# Design review: a minibinder for a DUF2147 domain-containing protein

The target is a DUF2147 domain-containing protein from *Spirosoma pollinicola*, possibly one domain of it.

Target sequence: MSHTSDMAQPSILAKINPDEVIGTWVSEGQDSKMEIYKSGNTYCDRLLAGWGNKLYEKDGKTLKKDTKNPDNKLRNRPLLNMEFITDLRYEGGEYTGCNLYVAQLGRTVSCKMKFNQRTLVMRAYVGFPLLGMIKKWTRVI

Starting binder, the first incumbent: DEEDEEDEELEESAKEAAEIIRALAEAWGSPKVQKLFLIDKDGNEYRFDRVSDESFEKALKILQ

Backbone model:
């Protein structure tokens, strides 16, 4: 029963305008919030002041800094409003080719995103074989 | 013996990947609502309900 149609039928993936990714998004656990916007020919994010202290030190007022960045000149910049996801391109029904910066290590990983109905599903991964995580986001109204 | 060097190289690479993904999950939210996934060399995908020490141990075992 589960294999009802697999040939030549329009997908329910329908009519995603690539610009639908633009907006403010909150993670499923409500522990992260980001804004996605268009930057030239691609999309990128900025991580907003969020839930859980990931952008602030324990005092709740001092902004965490990008201290592990490979470039010494960037190490004093605050994490708040940084672009953590860059070069997101819409291809073949999903957003691919993006880079996701992991500030805690000063490292960058690959990422992809796609819509599942109203949910933005992000996959961030490294390696081959691939190891990664799945994080879901919903739009802030 | 010669396999020991390849095993050490693969194990080190997998541990480095796990370190990176764990740091990302901790930075961006609660690991208990995020899922870990693995795609092996044959293209099979494995998903784990949450990012945890247990999930990483299971994933690394599959890679070996």
């Amino acid at each position: 029963m589960s294999h009802t149609s697999d040939m030549a039928q329009p997908s329910i993936l329908a009519k995603i305008n690539p610009d639908e990714v633009i907006g403010t998004w909150v993670s499923e656990g409500q522990d992260s919030k980001m804004e996605i916007y268009k930057s030239g020919n691609t999309y990128c994010d900025r991580l907003l002041a969020g839930w859980g202290n990931k952008l602030y030190e324990k005092d709740g007022k001092t902004l965490k800094k990008d201290t592990k960045n490979p470039d010494n000149k960037l190490r004093n910049r605050p994490l708040l409003n940084m672009e953590f996801i860059t070069d997101l391109r819409y291809e073949g029904g999903e957003y691919t080719g993006c880079n996701l910066y992991v500030a805690q290590l000063g490292r960058t990983v690959s990422c992809k995103m796609k819509f599942n109905q109203r949910t933005l599903v992000m996959r961030a991964y490294v390696g081959f074989p691939l190891l990664g995580m799945i994080k879901k986001w919903t739009r802030v109204i | 013996d010669e396999e020991d060097e390849e095993d050490e190289e693969l194990e080190e690479s997998a541990k480095e990947a796990a370190e990176i993904i764990r740091a990302l999950a901790e930075a961006w939210g609660s690991p208990k609502v995020q899922k870990l996934f693995l795609i092996d060399k044959d293209g099979n995908e494995y998903r784990f309900d949450r990012v945890s020490d247990e999930s990483f141990e299971k994933a690394l075992k599959i890679l070996q």

Structures and binding outcomes alike are computed here; none has been measured.

## 1. Variant L24A, A27F

Both replacements are in the binder's helix 1. In the incumbent, L24 packs against target residues L100, V102 and M133, while A27 rests on target Q104. The variant trims the first side chain and enlarges the second.

Predicted binding is essentially unchanged, so the incumbent stays. A24 keeps V102 and M133 but gives up L100. F27 reaches target L47, K54 and F84 as well as Q104, and the backbone hydrogen bond from binder E26 to target K54 disappears. The nonpolar surface added at 27 may offset what is removed at 24.

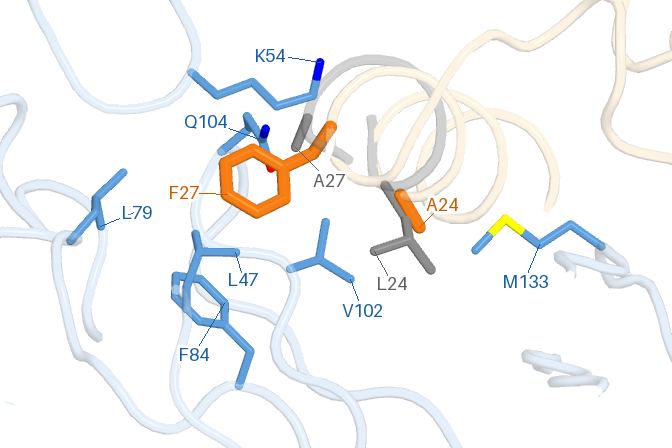
Close-up of L24A and A27F, with the old side chains in gray, the new ones in orange and target residues including L47, F84, V102 and M133 in blue. Each close-up shows one of several predicted models, with close polar atoms joined by dashes; the discussion ignores those that don't recur across predictions.

## 2. Variant A17F, L36F, L63F

Three binder positions become phenylalanine: A17 in helix 1, L36 in strand 1 and L63 in helix 2. In the incumbent, A17 and L36 both pack on target L131, and L63 packs on target P129.

The modelled interface deteriorates sharply, and the incumbent stays. The model no longer places these residues reliably against the target, so their new contacts cannot be read. Bulky aromatic rings may not fit where smaller side chains sat, but the variant cannot say which replacement matters most.

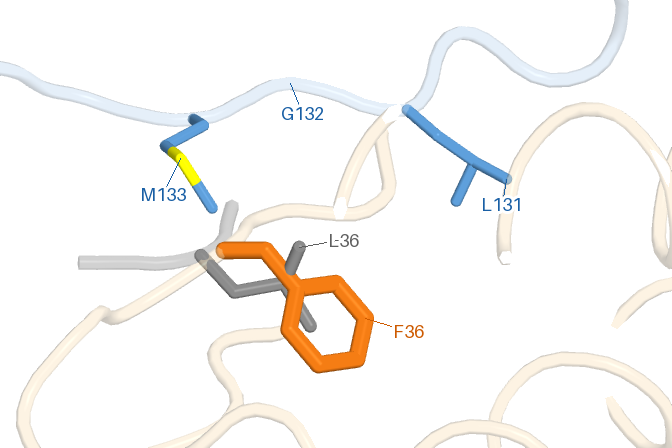
Close-up of L36F near target residues L131, G132 and M133.

## 3. Variant E45D, R47E

Both positions lie on the binder's strand 2, close to target R123. E45 forms a salt bridge with R123. R47 brings a second positive charge near that arginine and also packs on target I134.

Computed binding neither rises nor falls appreciably, and the incumbent stays. The shorter D45 has no lasting contact with the target, whereas E47 still packs on I134. Binder F56 also loses its packing on target L131. Losing one salt bridge while removing a like-charge pairing could roughly cancel out.

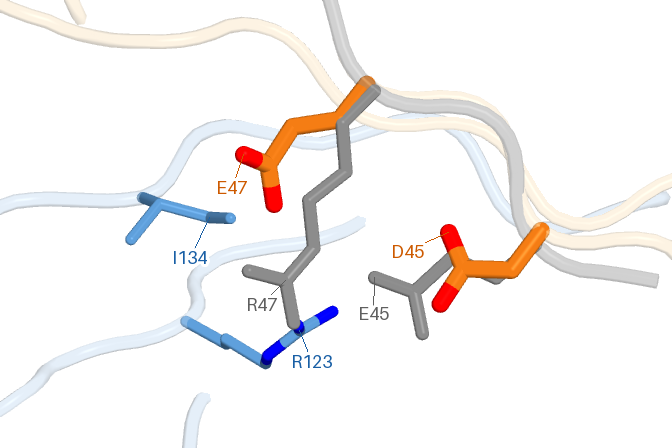
Close-up of E45D and R47E beside target residues R123 and I134.

## 4. Variant E16T, L36I

E16, in helix 1, forms a salt bridge with target R107. L36, in strand 1, packs on target L131. The replacements are a neutral threonine and a leucine isomer with a differently branched side chain.

Predicted affinity decreases, so neither replacement is carried forward. T16 makes no stable contact with the target, and I36 has only marginal contact with L131, G132 and M133. Nearby, binder L10, A17 and I20 pick up packing on target P129, V126 and R107, without rescuing the prediction. Losing E16's charge opposite R107 is a plausible contributor, though L36I may share the blame.

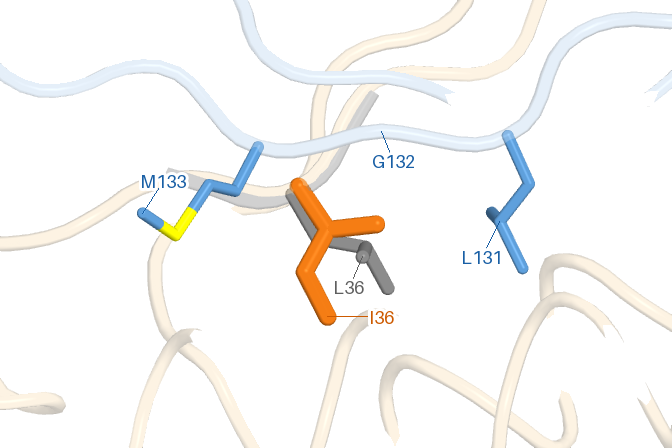
Close-up of L36I near target residues L131, G132 and M133.

## 5. Variant Q34F, L38A, R47E

Q34 is in a binder loop and packs on target M133 and K135. L38, on strand 1, makes only slight contact with target P129, L130 and L131. R47, on strand 2, packs on target I134 with its charge close to R123.

The variant is computed to be about as favorable as the incumbent, which stays. F34 packs on the same residues as Q34 did, A38 retains a light touch on L130 and L131, and E47 still packs on I134. Binder L63 gains packing on target L131. With so much of the contact pattern preserved, a level result is unsurprising.

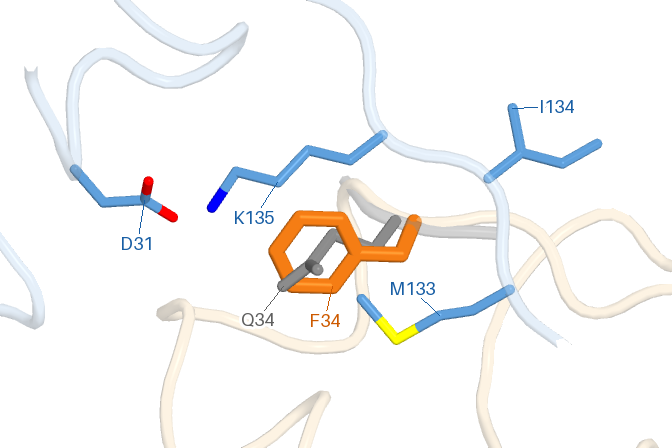
Close-up of Q34F with target residues D31, M133, I134 and K135.

## 6. Variant I21F, V33L

I21, in helix 1, packs on target Y125, V126, L131 and G132. V33, in a binder loop, lies at the fringe of target E28, G29 and D31. Both replacements add bulk.

Predicted binding is weaker, and the incumbent stays. F21 keeps the old contacts and adds target A124 and M133, while L33 packs on E28. Binder W28, however, loses its backbone hydrogen bond to target S32 and its packing on F84 and I85. The larger side chains may disturb the tryptophan's placement, at a cost greater than the contacts they gain.

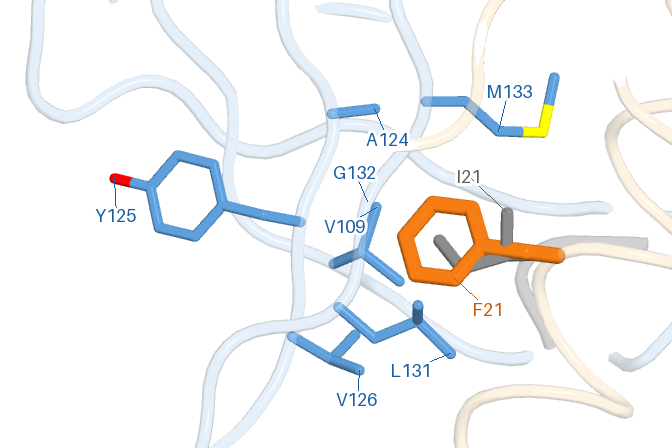
Close-up of I21F among target residues including A124, Y125, V126, L131 and M133.

## 7. Variant V33N, L38A

V33 again starts with only loose contact to target E28, G29 and D31. L38 on strand 1 is similarly peripheral to P129, L130 and L131. This variant puts a polar amide at 33 and a small side chain at 38.

The modelled interface improves, and V33N and L38A both enter the new incumbent. N33 forms a hydrogen bond with target D31, while A38 stays near L130 and L131. A polar residue suits the acidic D31 better than valine does, which makes N33 a likely contributor, but the pair was not separated.

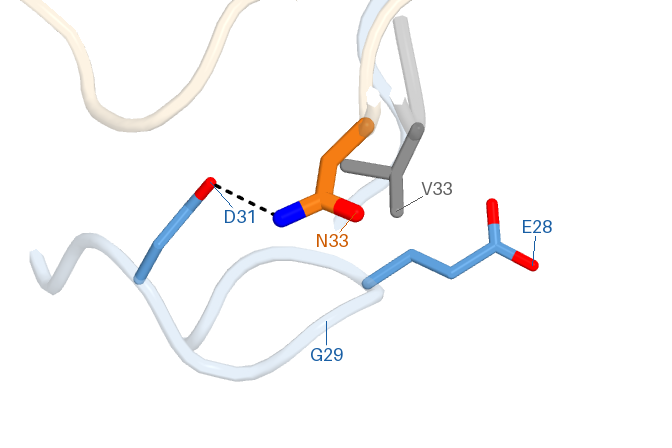
Close-up of V33N near target residues E28, G29 and D31.

## 8. Variant F37V, L63I

F37 is on strand 1. Its side chain packs on target R123, Y125, L130, G132, M133 and I134, and its backbone hydrogen-bonds with the backbone of G132. L63, in helix 2, packs on target P129.

Computed binding goes down steeply, and the incumbent stays. V37 preserves the backbone hydrogen bond but packs only on I134; I63 still packs on P129. The likely weakness is the loss of a broad aromatic side chain at 37, although L63I cannot be cleared entirely.

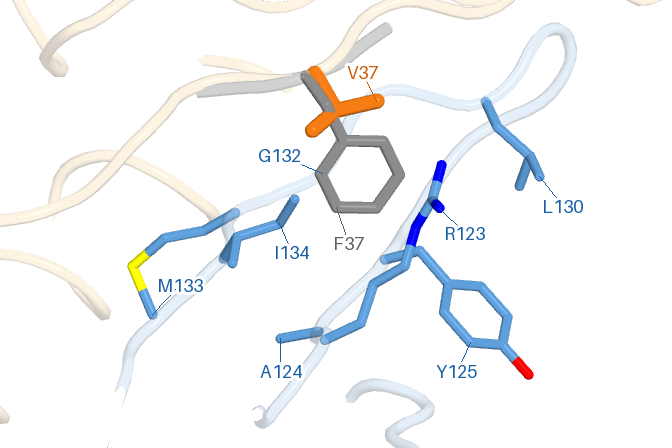
Close-up of F37V among target residues including R123, Y125, L130, M133 and I134.

## 9. Variant L24I, L36Q

L24, in helix 1, packs on target L100, V102 and M133. L36, in strand 1, packs on target L131. One replacement is another aliphatic residue; the other introduces a polar amide.

The variant is computed to be highly unfavorable, and the incumbent stays. I24 actually extends its packing to target V109 and A124, and Q36 remains against L131, but N33 loses its hydrogen bond to D31. A polar side chain is a poorer partner for L131 than leucine, which may explain part of the drop; the contacts do not account for its full size.

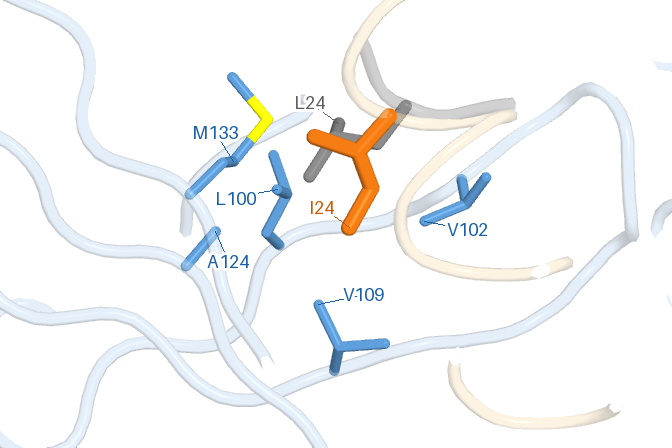
Close-up of L24I with target residues L100, V102, V109, A124 and M133.

## 10. Variant A18V, I39S

A18, in helix 1, has only faint contact with target L131. I39, on strand 1, packs on target L130 and shares a backbone-to-backbone hydrogen bond with it. The variant enlarges the first side chain and replaces the second with a small polar one.

Predicted binding is stronger, and A18V and I39S join the incumbent. V18 now packs on L131. S39 keeps the backbone hydrogen bond but not the side-chain packing, and binder F56 loses its contact with L131. Extra aliphatic surface against L131 may help, though the separate effects remain unknown.

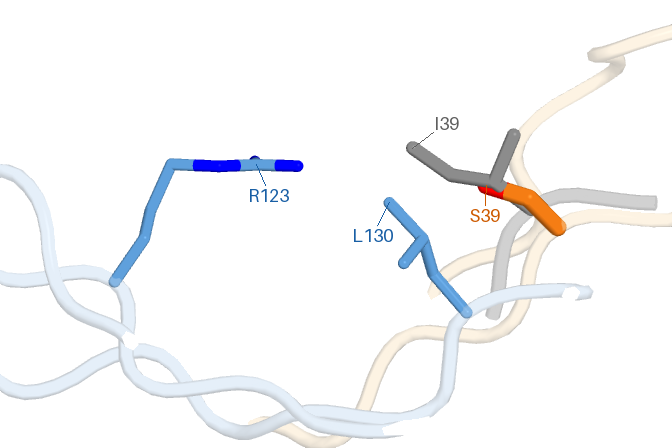
Close-up of I39S beside target residues R123 and L130.

## 11. Variant G29S, F56K

G29, in a binder loop, sits at the margin of target D31 and K54. F56, in helix 2, has slight contact with target L131. Serine adds a polar side chain at 29, and lysine replaces an aromatic ring with a charge at 56.

Predicted affinity decreases dramatically, and the incumbent stays. S29 gains a hydrogen bond to target K135, but K56 has no stable target contact. Binder A17 loses packing on L131, and W28 loses M34 and I85. A charged lysine is a poor substitute for a nonpolar ring near L131, though G29S may also contribute.

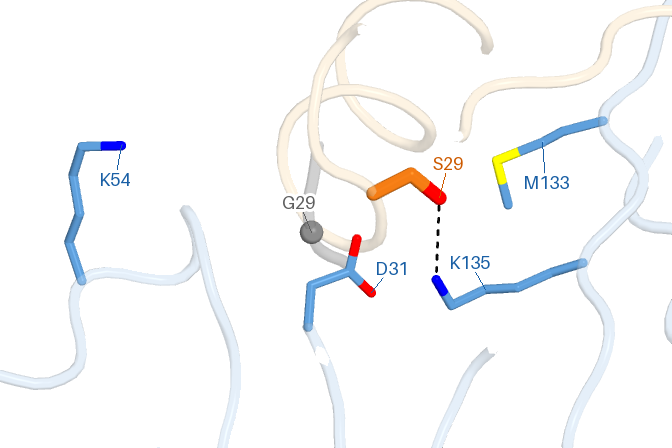
Close-up of G29S with target residues D31, K54, M133 and K135.

## 12. Variant E19S, L36I, L63D

E19, in helix 1, is only just in reach of target L105. L36, on strand 1, packs on target L131, and L63, in helix 2, packs on P129 and L131. The replacements shorten the first, rebranch the second and put an acid at the third.

The modelled interface deteriorates, leaving the incumbent in place. S19 remains peripheral to L105, and I36 has marginal contact with G132 and M133. D63 packs on P129 and hydrogen-bonds to the backbone of L130. Binder A17 and V18 lose packing on L131, and I21 loses V126. Weaker nonpolar packing around L131 is the likeliest common thread.

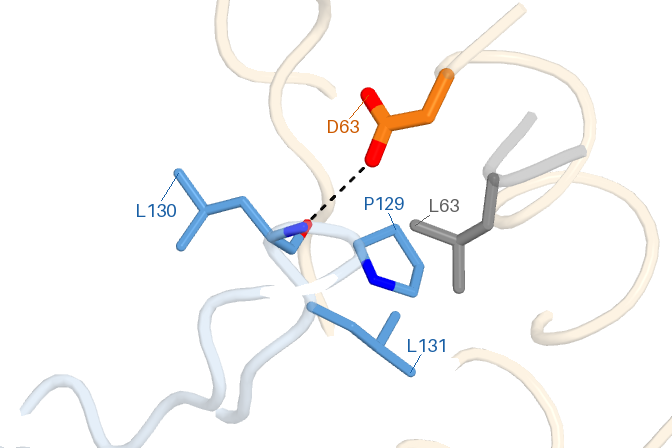
Close-up of L63D near target residues P129, L130 and L131.

## 13. Variant D40E, L63T

D40, at strand 1, lies at the edge of target P129. L63, in helix 2, packs on P129 and L131. The variant lengthens an acidic side chain and exchanges leucine for smaller, partly polar threonine.

Computed binding falls heavily, and the incumbent stays. The modelled arrangement is too uncertain to assign new contacts to either residue. Less nonpolar surface at 63 could hurt, but the effect of D40E is not isolated.

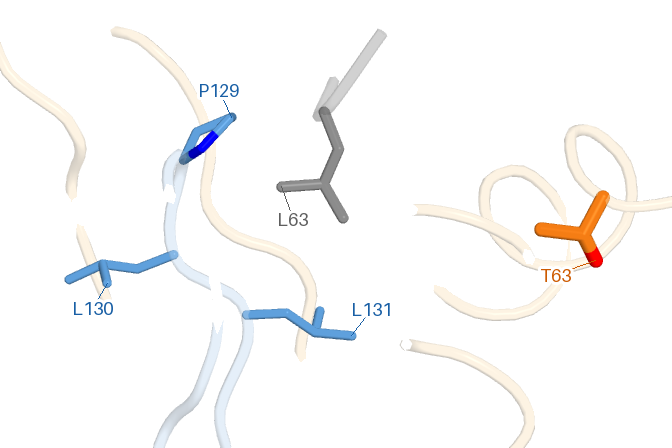
Close-up of L63T, laid onto the earlier design's pose, with target residues P129, L130 and L131.

## 14. Variant A23F, E45R

A23, in helix 1, packs on target L105. E45, on strand 2, forms a salt bridge with target R123. One replacement adds an aromatic ring; the other reverses a charge.

The variant is computed to be unfavorable relative to the incumbent, which stays. F23 packs on target V102 and Q104 instead of L105, while R45 makes no lasting contact. Elsewhere, W28 loses M34, N33 loses its hydrogen bond to D31, and Q34 loses K135. Reversing the charge opposite R123 plausibly costs affinity, but A23F may matter as well.

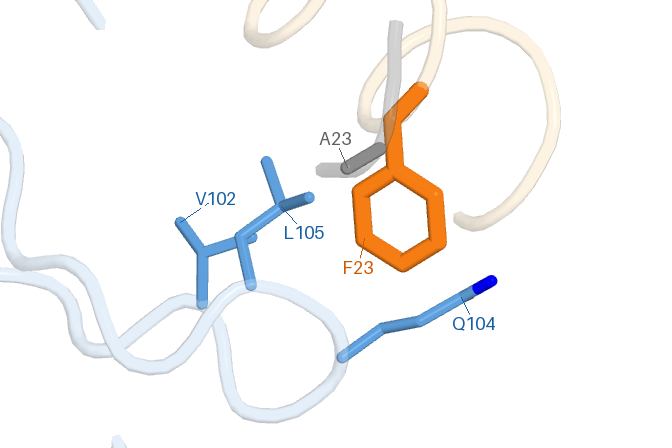
Close-up of A23F near target residues V102, Q104 and L105.

## 15. Variant E26D, D40E

E26, in helix 1, makes a backbone hydrogen bond to target K54. D40, at strand 1, is peripheral to target P129. These replacements exchange one acid for the other, shortening position 26 and lengthening position 40.

Predicted binding is far weaker, and the incumbent stays. Neither residue has a dependable modelled position at the interface. Charge is preserved at both sites, so it offers no ready explanation, and the contacts do not supply one.

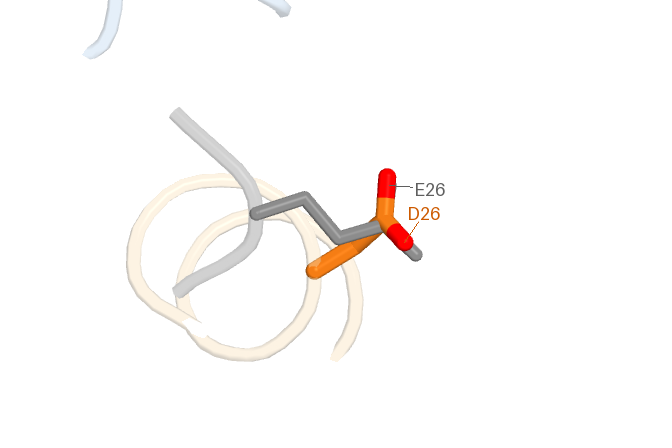
Close-up of E26D, with no target residue close enough to be drawn.

## 16. Variant A25R, W28R

Both residues are in helix 1. A25 barely reaches target M133. W28 makes backbone hydrogen bonds to target S32 and K135, and its ring packs on M34, L47, I85, L100, M122, K135 and W137.

The modelled interface worsens severely, so the incumbent stays. R25 packs on M133, but R28 has only weak contact with its surroundings, and both backbone hydrogen bonds vanish. N33 also trades its hydrogen bond with D31 for packing on E28. Arginine's charge is poorly suited to a largely nonpolar pocket, a likely reason for at least part of the loss.

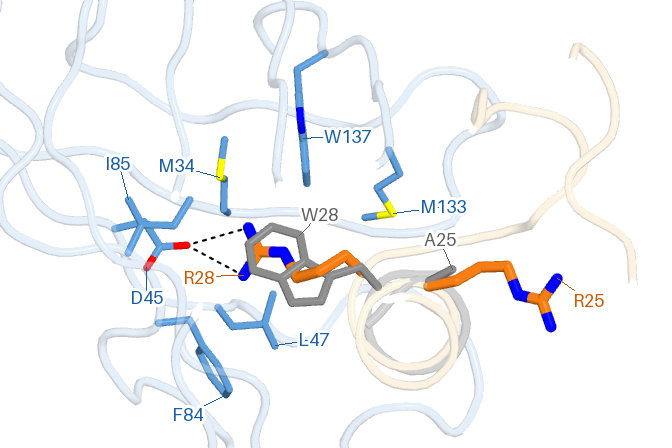
Close-up of A25R and W28R with target residues including M34, L47, F84, I85, M133 and W137.

## 17. Variant E19R, L24A, S30K

E19, in helix 1, has slight contact with target L105. L24, in the same helix, packs on L100, V102 and M133. S30, in the following loop, makes a backbone hydrogen bond to target D31. The replacements reverse a charge, trim a side chain and introduce a lysine.

Computed binding goes up, and E19R, L24A and S30K all enter the incumbent. R19 packs on L105 despite lying close to the like-charged R107. A24 retains only M133, while W28 gains packing there and Q34 loses it. K30 keeps the backbone hydrogen bond. Its positive charge may suit acidic D31, but the contacts do not settle which replacement helps.

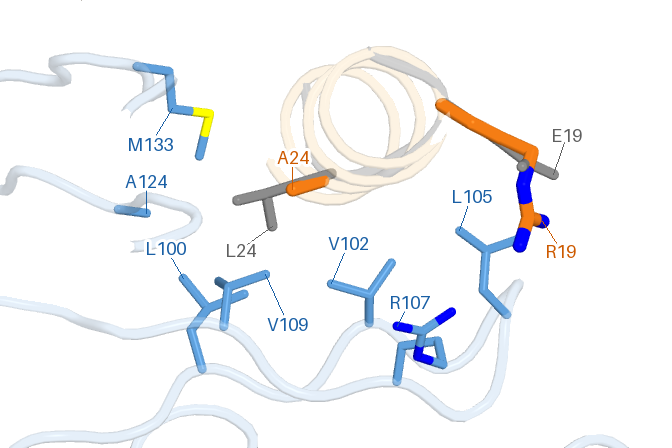
Close-up of E19R and L24A among target residues including L100, V102, L105, R107 and M133.

## 18. Variant K30R, F37W, V51L

K30, in the loop after helix 1, has a backbone hydrogen bond to target D31. F37, on strand 1, packs on target R123, Y125, L130, G132, M133 and I134, with a backbone-to-backbone hydrogen bond to G132. V51, in another loop, is marginal to M133.

Predicted affinity drops markedly, and the incumbent stays. R30 and W37 keep their backbone hydrogen bonds, L51 remains marginal, and W37 loses only the packing on M133. Tryptophan's larger ring may fit poorly at 37, but the modest contact changes do not explain so large a decline.

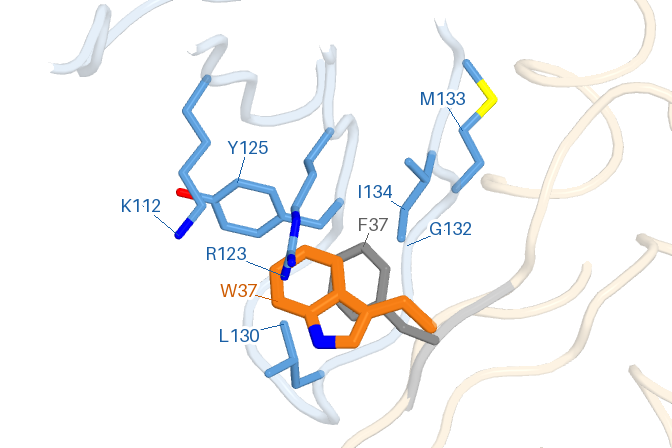
Close-up of F37W with target residues including R123, Y125, L130, M133 and I134.

## 19. Variant A17M, W28D

A17 and W28 are both in helix 1. A17 packs on target V126 and L131. W28 combines backbone hydrogen bonds to S32 and K135 with packing on M34, L47, F84, I85, L100, M133, K135 and W137.

Predicted binding is weaker, and the incumbent stays. M17 gains packing on A124, Y125 and M133, but D28 replaces the tryptophan's contacts with a hydrogen bond to Q104. The whole binder shifts, bringing L10, S13 and A14 against other parts of the target. An acidic side chain cannot replace the tryptophan's nonpolar surface, which may explain the loss, although A17M is also present.

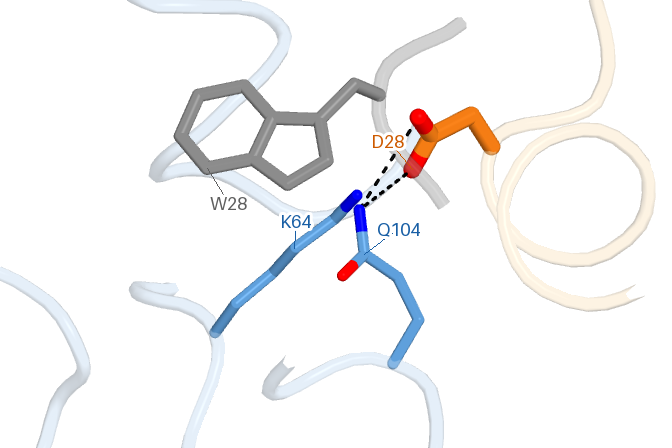
Close-up of W28D, with the old binder laid onto the new pose and target residues K64 and Q104 shown.

## The best design

The overall best is the incumbent from variant 17. It carries A18V, E19R, L24A, S30K, V33N, L38A and I39S, and its predicted binding is far stronger than that of the starting design.

Final binder: DEEDEEDEELEESAKEAVRIIRAAAEAWGKPKNQKLFASDKDGNEYRFDRVSDESFEKALKILQ

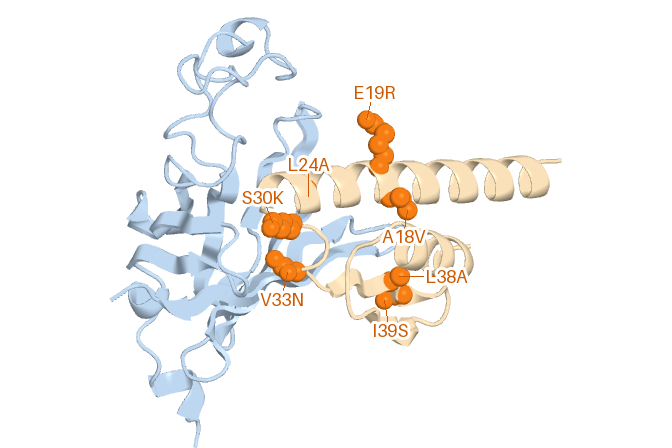
The whole final complex, with the target in pale blue, the binder in pale orange and the side chains that differ from the start as orange spheres.

## What this target wants from a binder

The predictions favor a nonpolar helix 1 face with tryptophan at 28, set among target residues such as M34, F84, I85, L100 and W137. Both charged replacements there lose, each alongside another edit. Beside it, I21 is best left alone on present evidence, and alanine at 24 is acceptable; adding bulk at 17 accompanies losses.

On strand 1, phenylalanine at 37 appears to suit the target surface around Y125, L130 and I134: both smaller valine and larger tryptophan accompany steep declines. Leucine is the safest choice at 36 and 63, near target L131 and P129. Every alternative tried at either position falls in a losing variant, though never alone.

Polar chemistry belongs at the edges. Asparagine at 33 can hydrogen-bond to target D31, and lysine at 30 is compatible with that acidic neighbor. Keeping acids at 16 and 45 preserves salt bridges with target R107 and R123, but E45D costs little in its combination, so the second looks less critical. Position 47 tolerates either charge.

What to avoid, then, is charge in the tryptophan pocket, a changed ring size at 37, and casual replacement of the leucines facing L131. D40E also deserves caution, since both variants containing it fare very poorly for reasons the contacts leave open. Extra contacts alone are an unreliable guide: I21F, L24I and A17M all gain some in variants predicted to bind less well.